Biochemist: The starting design is a nanobody against a gammaproteobacterial gamma-glutamylcyclotransferase.

Target: MTIRVAVYGTLKKGLSNAHYLEHAHYLGTDCLTDIVLYDLGPWPGARLEASLGIDVEVYEIDTNQLQQLDELEDYDAIEPRNGMYDRIQIETRFGLAWVYLYLLPVEGRPRICSGGWLPGEGRDHRNMNDMEETTI

Starting nanobody: QVQLQESGGGLVQAGGSLRLSCAASGTTVENSYAGWYRQAPGKEREFVATIWGGDKTDYADSVKGRFTISRDNAKNTVYLQMNSLKPEDTAVYYCAVVPDLLRPKLYWGQGTQVTVSS

In silico complex, binder last:
């Protein structure tokens, strides 16, 4: 059984949790319009909302790796509402992949409607494309 | 075992102030991701404030300028100073802490009632 995960945050190459995927088979990148990111400070959270495209990295993983990611994301398989993240399958150009979705309230948190999570930049200093149009 | 104990809620008149405390045991709040959430009757739980890293903070628009989140690492406690309270601030306030950003686990307190009378 082939298991894929699409990651948009700290699990991406070069970010703080990338080591969880160091032995996984990297498939490539994709741009998902089915999700938007919210800037939660130290990490992002995705919601199932239309966007202009969120950059993800897609990996092929085994069941042990999926269990490790579920622990990292505080996913509760019995009752997802008890955890920080749920997960659903979303179509990517590599096939269906798991995407972790943030469960806590996001009203008033900065939205990232395109692009991706930027390492080393907290929300307090980020210029969002949809809020800043004078870069040229 | 991680436990979070909120205190400092109560009944206050509009325009008044309260300070909420969230005392942590079984973990430390230093370098944690910590925050406050609230839930009014019949409504979804909503974000109020967070603090993380080198004391970076974020606030919901509805409380910005009135509420201040802080922490005291020596007392292992997270605070929410609530000023200029409005009846719309009436809710149960919950502390939430993620102690270890490398192995995140979200812990909740049991909540403290804040009631703002007009």
């Amino acid at each position: 059984m082939t298991i894929r995960v699409a990651v948009y945050g700290t699990l991406k190459k070069g970010l703080s949790n990338a080591h969880y995927l160091e032995h996984a088979h990297y498939l490539g990148t994709d741009c998902l319009t089915d999700i938007v990111l919210y800037d939660l400070g130290p990490w992002p959270g995705a919601r199932l909302e239309a966007s202009l495209g969120i950059d993800v990295e897609v990996y092929e993983i085994d069941t042990n790796q999926l269990q490790q990611l579920d622990e990292l994301e505080d996913y509760d398989a019995i009752e997802p509402r008890n955890g920080m993240y749920d997960r659903i399958q979303i179509e990517t150009r590599f096939g269906l992949a798991w995407v972790y979705l943030y469960l806590l309230p996001v009203e008033g948190r900065p939205r990232i409607c395109s692009g991706g999570w930027l390492p080393g930049e907290g929300r307090d200093h980020r210029n969002m494309n949809d809020m800043e149009e004078t870069t040229i | 075992q991680v436990q979070l104990q909120e205190s400092g809620g109560g009944l206050v008149q509009a325009g008044g102030s309260l300070r909420l405390s969230c005392a942590a045991s079984g973990t430390t709040v230093e370098n944690s991701y910590a925050g406050w959430y609230r839930q009014a009757p019949g409504k979804e739980r909503e974000f109020v404030a967070t603090i993380w890293g080198g004391d970076k903070t974020d606030y919901a628009d509805s409380v910005k300028g009135r509420f201040t989140i802080s922490r005291d690492n020596a007392k292992n406690t997270v605070y929410l100073q609530m000023n200029s309270l409005k009846p719309e601030d009436t809710a149960v306030y919950y502390c939430a802490v993620v102690p270890d950003l490398l192995r995140p686990k979200l812990y909740w307190g049991q909540g403290t009632q804040v009631t703002v009378s007009s």

How does it sit?

Structural biologist: All structures and outcomes here are computed, not measured. Numbering is sequential along each chain, with no antibody scheme.

In CDR3, Leu101, Pro104 and Leu106 rest on a hydrophobic patch formed by target Trp43, Leu72, Met84 and Leu104, while Arg103 and Lys105 pair with target Glu71 and Asp74. Tyr33 in CDR1 and Trp52 in CDR2 cover the target loop from Leu40 to Trp43, and binder Asp58 pairs with target Arg109 and Arg123. Framework Tyr37, Phe47 and Trp108 lie against target Leu104, Pro105 and Arg109.

Biochemist: Call the best design so far the parent. In the first trial, does T50E with V98L mature affinity?

Structural biologist: No, predicted affinity erodes sharply. Binder Thr50 only grazes target Arg109, and binder Val98 grazes target Trp43 and Met84. The variant cannot be placed reliably, so contacts don't explain the loss.

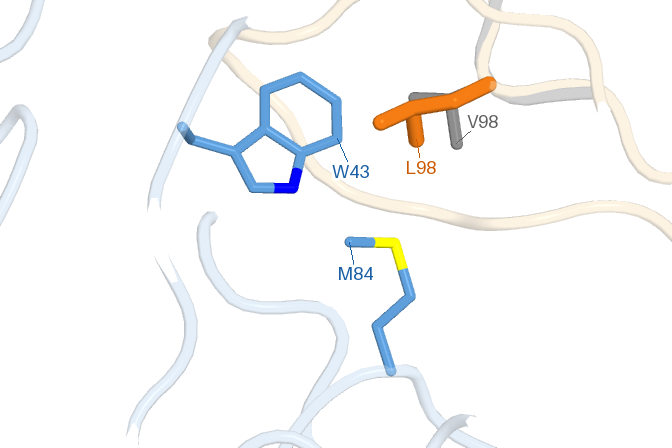
V98L overlaid on the parent's pose near target Trp43 and Met84, with the old side chain gray, the new one orange and target residues blue. Each close-up shows one of several predicted models, with close polar atoms joined by dashes; only those that persist from model to model count as bonds in the text.

Biochemist: How does P104R rank against the parent?

Structural biologist: Far above it in predicted binding, and it becomes the parent. Proline simply rests on target Leu72. Arginine hydrogen-bonds to target Thr10, lies against Trp43, Glu73, Met84 and Tyr85, and makes a backbone-to-backbone hydrogen bond with Leu72. Its long stem and polar tip probably fill a pocket that proline leaves open.

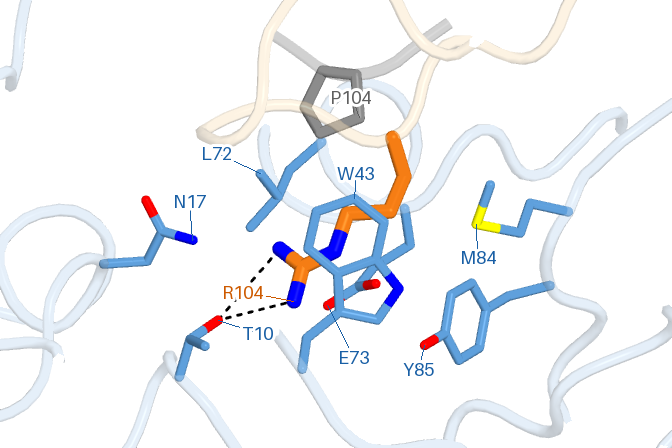
P104R among target Thr10, Trp43, Leu72, Glu73, Met84 and Tyr85.

Biochemist: Is T50E with L102Q worth synthesizing for tighter binding?

Structural biologist: No, it is predicted to bind far worse. Binder Glu50 gains a salt bridge to target Arg109, but binder Asp58 loses its own, and binder Tyr33 loses its hydrogen bond to target Leu40. Binder position 102 stays loosely engaged. Glutamate may upset the polar network, though neither mutation is isolated.

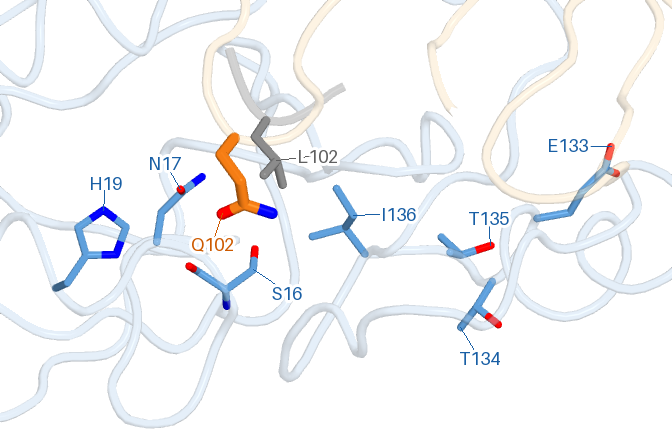
L102Q near target Ser16, Asn17 and His19.

Biochemist: Is R104T beneficial, detrimental or neutral?

Structural biologist: Detrimental, by prediction. Threonine still meets target Trp43, Met84 and Tyr85 and bonds to the Leu72 backbone, but loses Thr10 and Glu73. It seems too short to reach those polar partners.

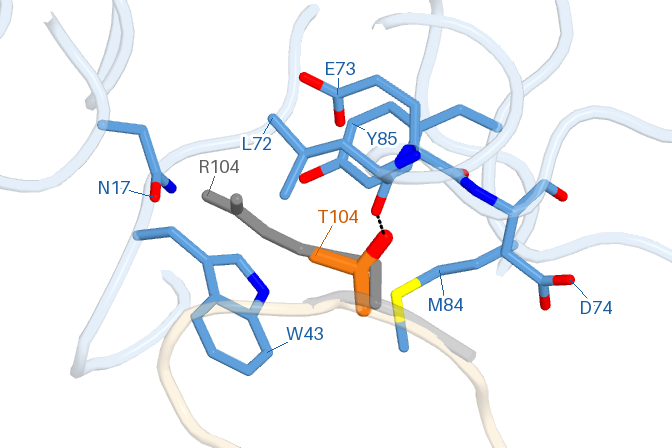
R104T among target Trp43, Leu72, Met84 and Tyr85.

Biochemist: Would Y33F count as affinity-maturing?

Structural biologist: No, it erodes modelled affinity. The ring still sits on target Pro42 and Trp43, but the hydrogen bonds to target Arg109 and the Leu40 backbone disappear. That suggests the hydroxyl matters in this parent.

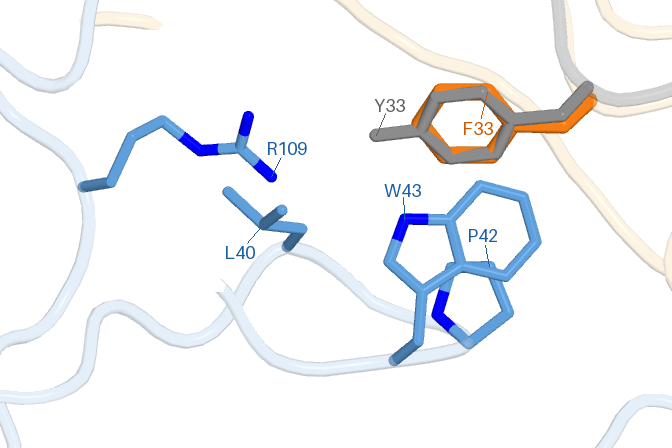
Y33F beside target Leu40, Pro42, Trp43 and Arg109.

Biochemist: Where does L102Q with L106N rank?

Structural biologist: About level in predicted binding, so the parent stays. Binder Gln102 remains peripheral. Binder Asn106 still touches target Met84 and Leu104, though its backbone bond to target Asp74 goes, as does binder Lys105's salt bridge. Tolerance of L102Q here points toward T50E as the earlier liability.

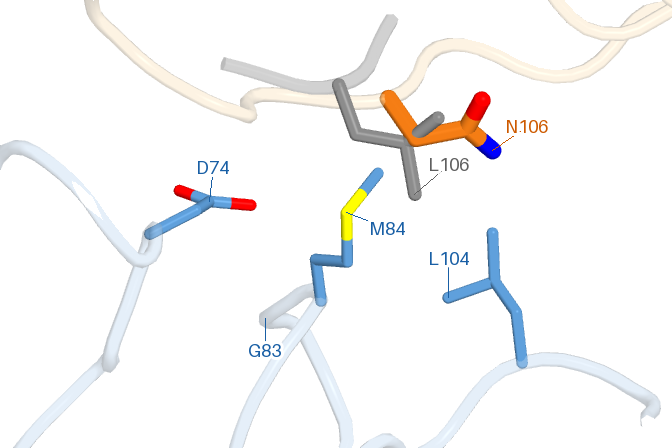
L106N near target Asp74, Met84 and Leu104.

Biochemist: Is K105R worth making?

Structural biologist: Probably not; predicted binding looks unchanged. Lysine forms a salt bridge with target Asp74, whereas arginine only brushes it, so that bridge appears to contribute little.

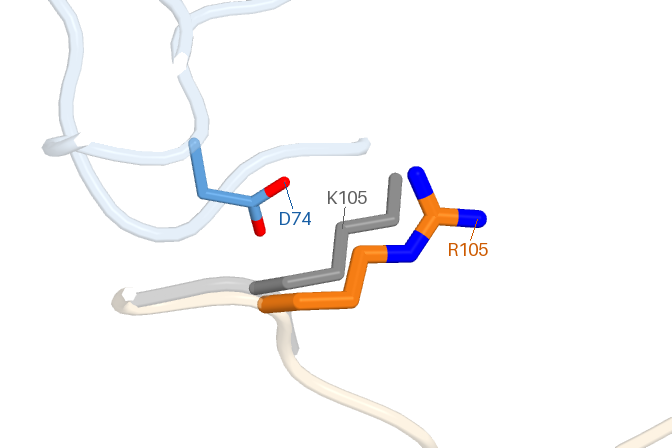
K105R beside target Asp74.

Biochemist: Which label fits T50Q with K56R?

Structural biologist: Beneficial in the prediction, and both mutations carry forward. Where threonine hardly reached, binder Gln50 hydrogen-bonds to target Arg109 and the Leu40 backbone, plausibly because an amide can both accept and donate. Meanwhile binder Tyr33 gives up its bond to Leu40, and binder Asp58 its salt bridges. Binder position 56 trades contact with target Asp124 for a light touch on Gly120. This trial alone cannot divide the credit.

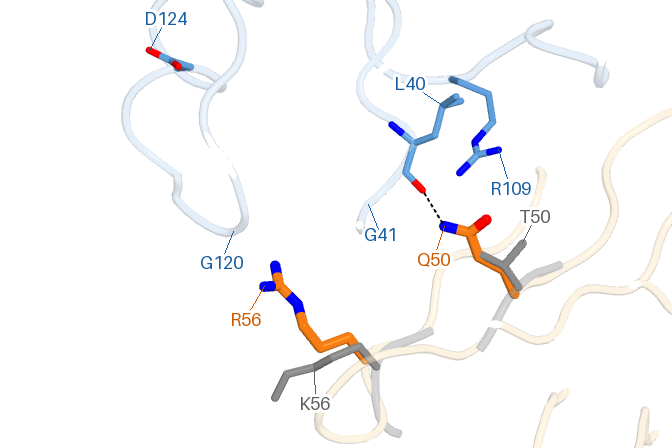
T50Q and K56R with target Leu40, Arg109, Gly120 and Asp124.

Biochemist: Does R103K mature affinity?

Structural biologist: Yes, predicted affinity rises, making this the parent. Lysine keeps the contact with target Leu72 but loses arginine's hydrogen bond to Tyr20 and salt bridge to Glu71. Elsewhere, framework Arg45 settles against target Pro105. With mostly losses on show, the contacts don't readily explain the gain.

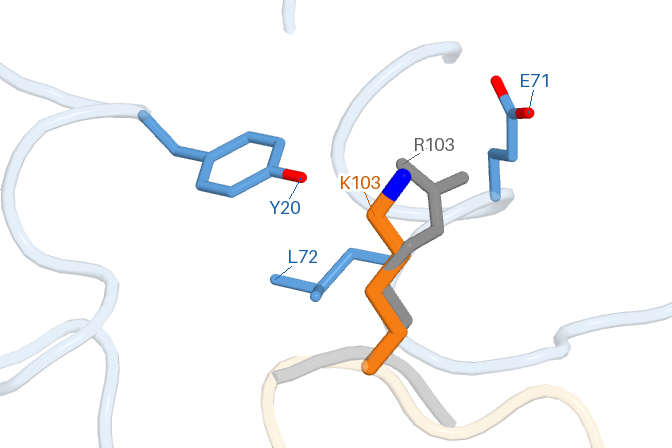
R103K near target Tyr20, Glu71 and Leu72.

Biochemist: How does G53L with L102W compare with the parent?

Structural biologist: Far below it in computed binding. Binder Leu53 skims target His125, where glycine had no steady partner. Binder Trp102 leans on target Ser16 and Arg126 but loses the backbone bond to Asn17, and its CDR3 neighbours lose packing against target Pro42 and Leu72. Added bulk may shift the loop, though either mutation could be responsible.

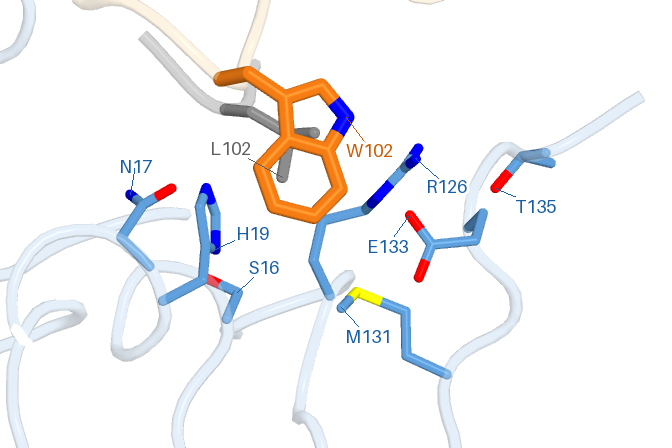
L102W near target Ser16, Asn17 and Arg126.

Biochemist: Would R56S be worth synthesizing?

Structural biologist: Probably not; expected binding is about the same. Arginine rests on target Ile136, while serine finds no lasting contact. Binder Asp58 regains its salt bridge to target Arg123, which may compensate.

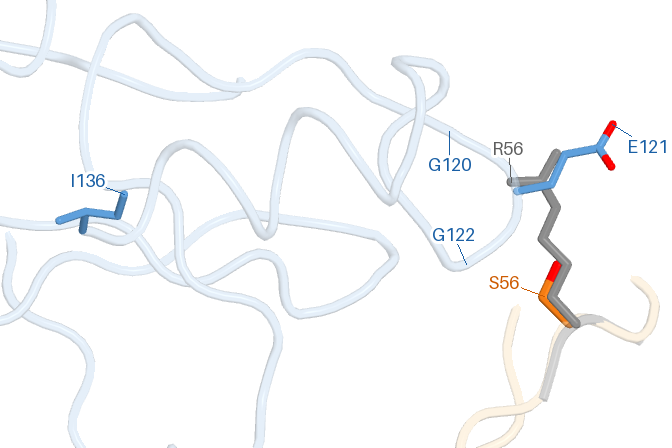
R56S near target Gly120 and Ile136.

Biochemist: How would you label L101A with L106F?

Structural biologist: Strongly detrimental, as modelled. Binder Leu101 covers target Pro42 and Trp43, whereas alanine merely grazes Asn17. Binder Phe106 keeps target Met84 and Leu104 but loses the backbone bond to Asp74. Since the L106N variant lost that bond harmlessly, I suspect the uncovered hydrophobic patch, though phenylalanine's bulk could also matter.

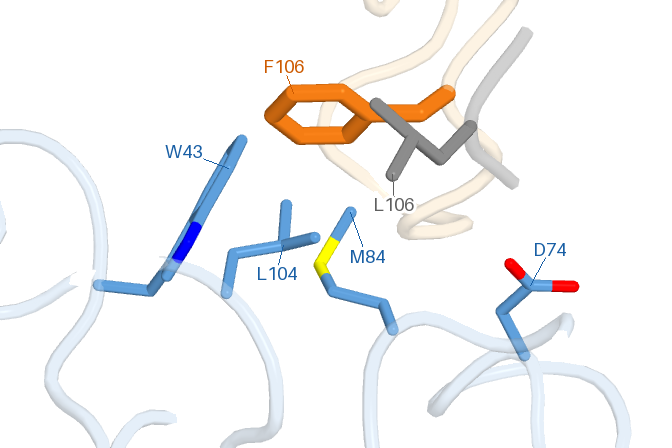
L106F among target Trp43, Asp74, Met84 and Leu104.

Biochemist: Is N31G with R56N affinity-maturing?

Structural biologist: No, predicted affinity stays flat. Binder position 31 has no steady contact either way, and position 56 exchanges target Ile136 for a faint touch on Arg123. Both look peripheral, although binder Leu101 also slips off target Trp43 without evident cost.

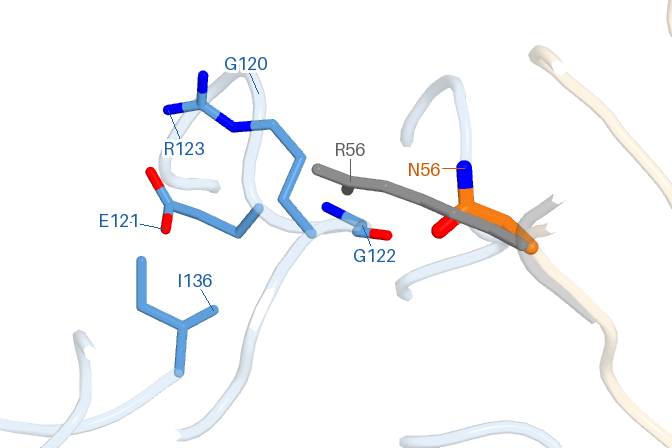
R56N near target Arg123 and Ile136.

Biochemist: Where does the reversion R56K rank?

Structural biologist: Level with the parent in predicted binding, so binder Arg56 stays. Lysine leaves target Ile136 and scarcely reaches His125. Since undoing K56R costs nothing apparent, T50Q probably supplied their joint gain.

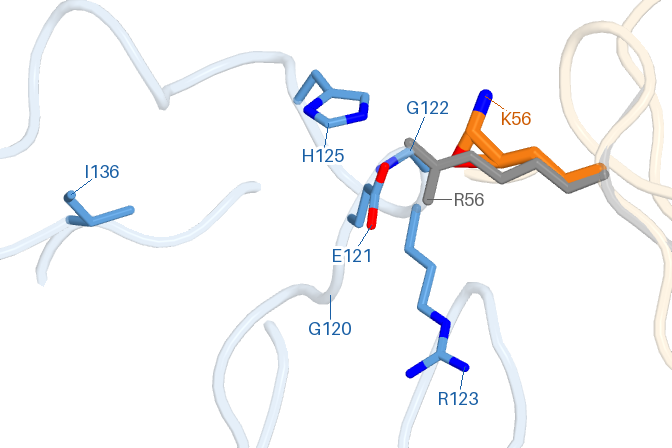
R56K near target His125 and Ile136.

Biochemist: Should I make Y33F with R104K for tighter binding?

Structural biologist: No, it is expected to bind worse. Binder Lys104 keeps most of the pocket and forms a salt bridge with target Glu73, but loses the Thr10 hydrogen bond. Binder Phe33 keeps target Trp43 and adds Pro42. Y33F already hurt an earlier parent, so lysine's share is uncertain.

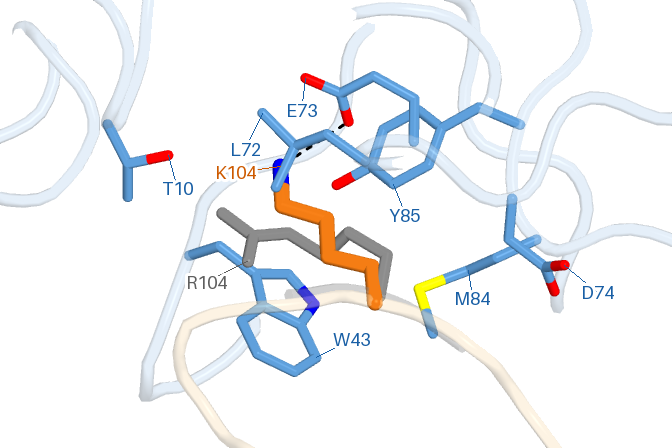
R104K among target Thr10, Trp43, Glu73 and Tyr85.

Biochemist: What is the label for G53L with R104M?

Structural biologist: Strongly detrimental to predicted binding. Methionine reproduces arginine's packing but lacks its hydrogen bond to target Thr10, hinting that filling the pocket is not enough. Binder Leu53, like glycine, has no stable contact, yet both variants carrying it fare badly, so it may strain CDR2.

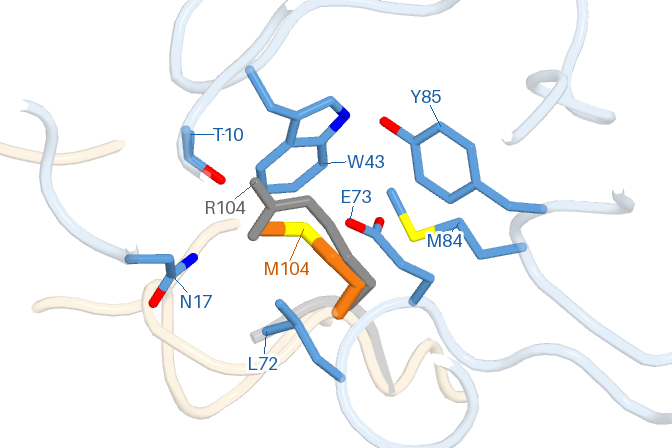
R104M among target Thr10, Trp43, Leu72 and Met84.

Biochemist: Does W52F with R104T mature affinity?

Structural biologist: No, computed affinity falls steeply. Binder Phe52 covers target Gly41 and Pro42 as tryptophan does, while binder Thr104 again loses target Thr10 and Glu73. R104T alone cost less in an earlier parent, so the smaller ring may add to the damage.

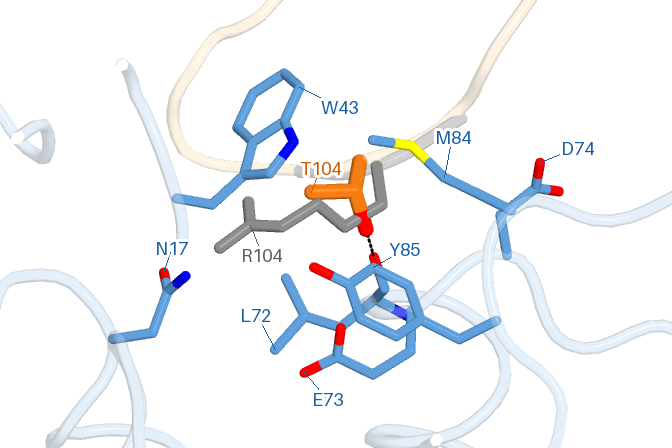
R104T with target Trp43, Leu72, Glu73 and Tyr85.

Biochemist: Which design comes out best?

Structural biologist: The one carrying T50Q, K56R, R103K and P104R. It is predicted to bind far better than the start, with a confidently modelled interface.

Final nanobody: QVQLQESGGGLVQAGGSLRLSCAASGTTVENSYAGWYRQAPGKEREFVAQIWGGDRTDYADSVKGRFTISRDNAKNTVYLQMNSLKPEDTAVYYCAVVPDLLKRKLYWGQGTQVTVSS

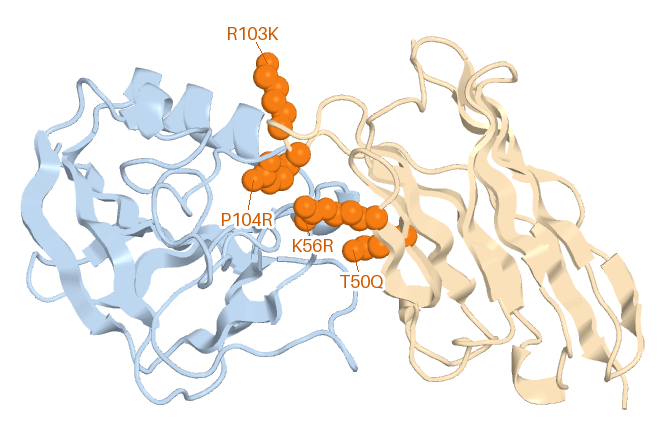
The whole final complex, with the target pale blue, the binder pale orange and side chains that differ from the start as orange spheres.

Biochemist: So what does this target want from a binder?

Structural biologist: Above all, the predictions favor arginine at binder position 104, long enough to lie along target Trp43, Met84 and Tyr85 and able to hydrogen-bond to Thr10. They also favor a neutral amide at binder 50, linking target Leu40 and Arg109, and lysine at binder 103, for unclear reasons. Binder Tyr33, Trp52 and Leu101 look worth keeping as aromatic and aliphatic cover around target Pro42 and Trp43, while binder positions 31, 56 and 105 tolerate the changes tried.

The predictions argue against shortening binder 104 or removing the hydroxyl at 33. Less certainly, because these came in pairs, they disfavor glutamate at 50, added bulk at 53, 98, 102 or 106, and smaller side chains at 52 or 101. Salt bridges alone are a poor guide here; the favored side chains tend to offer close packing or well-placed hydrogen bonds.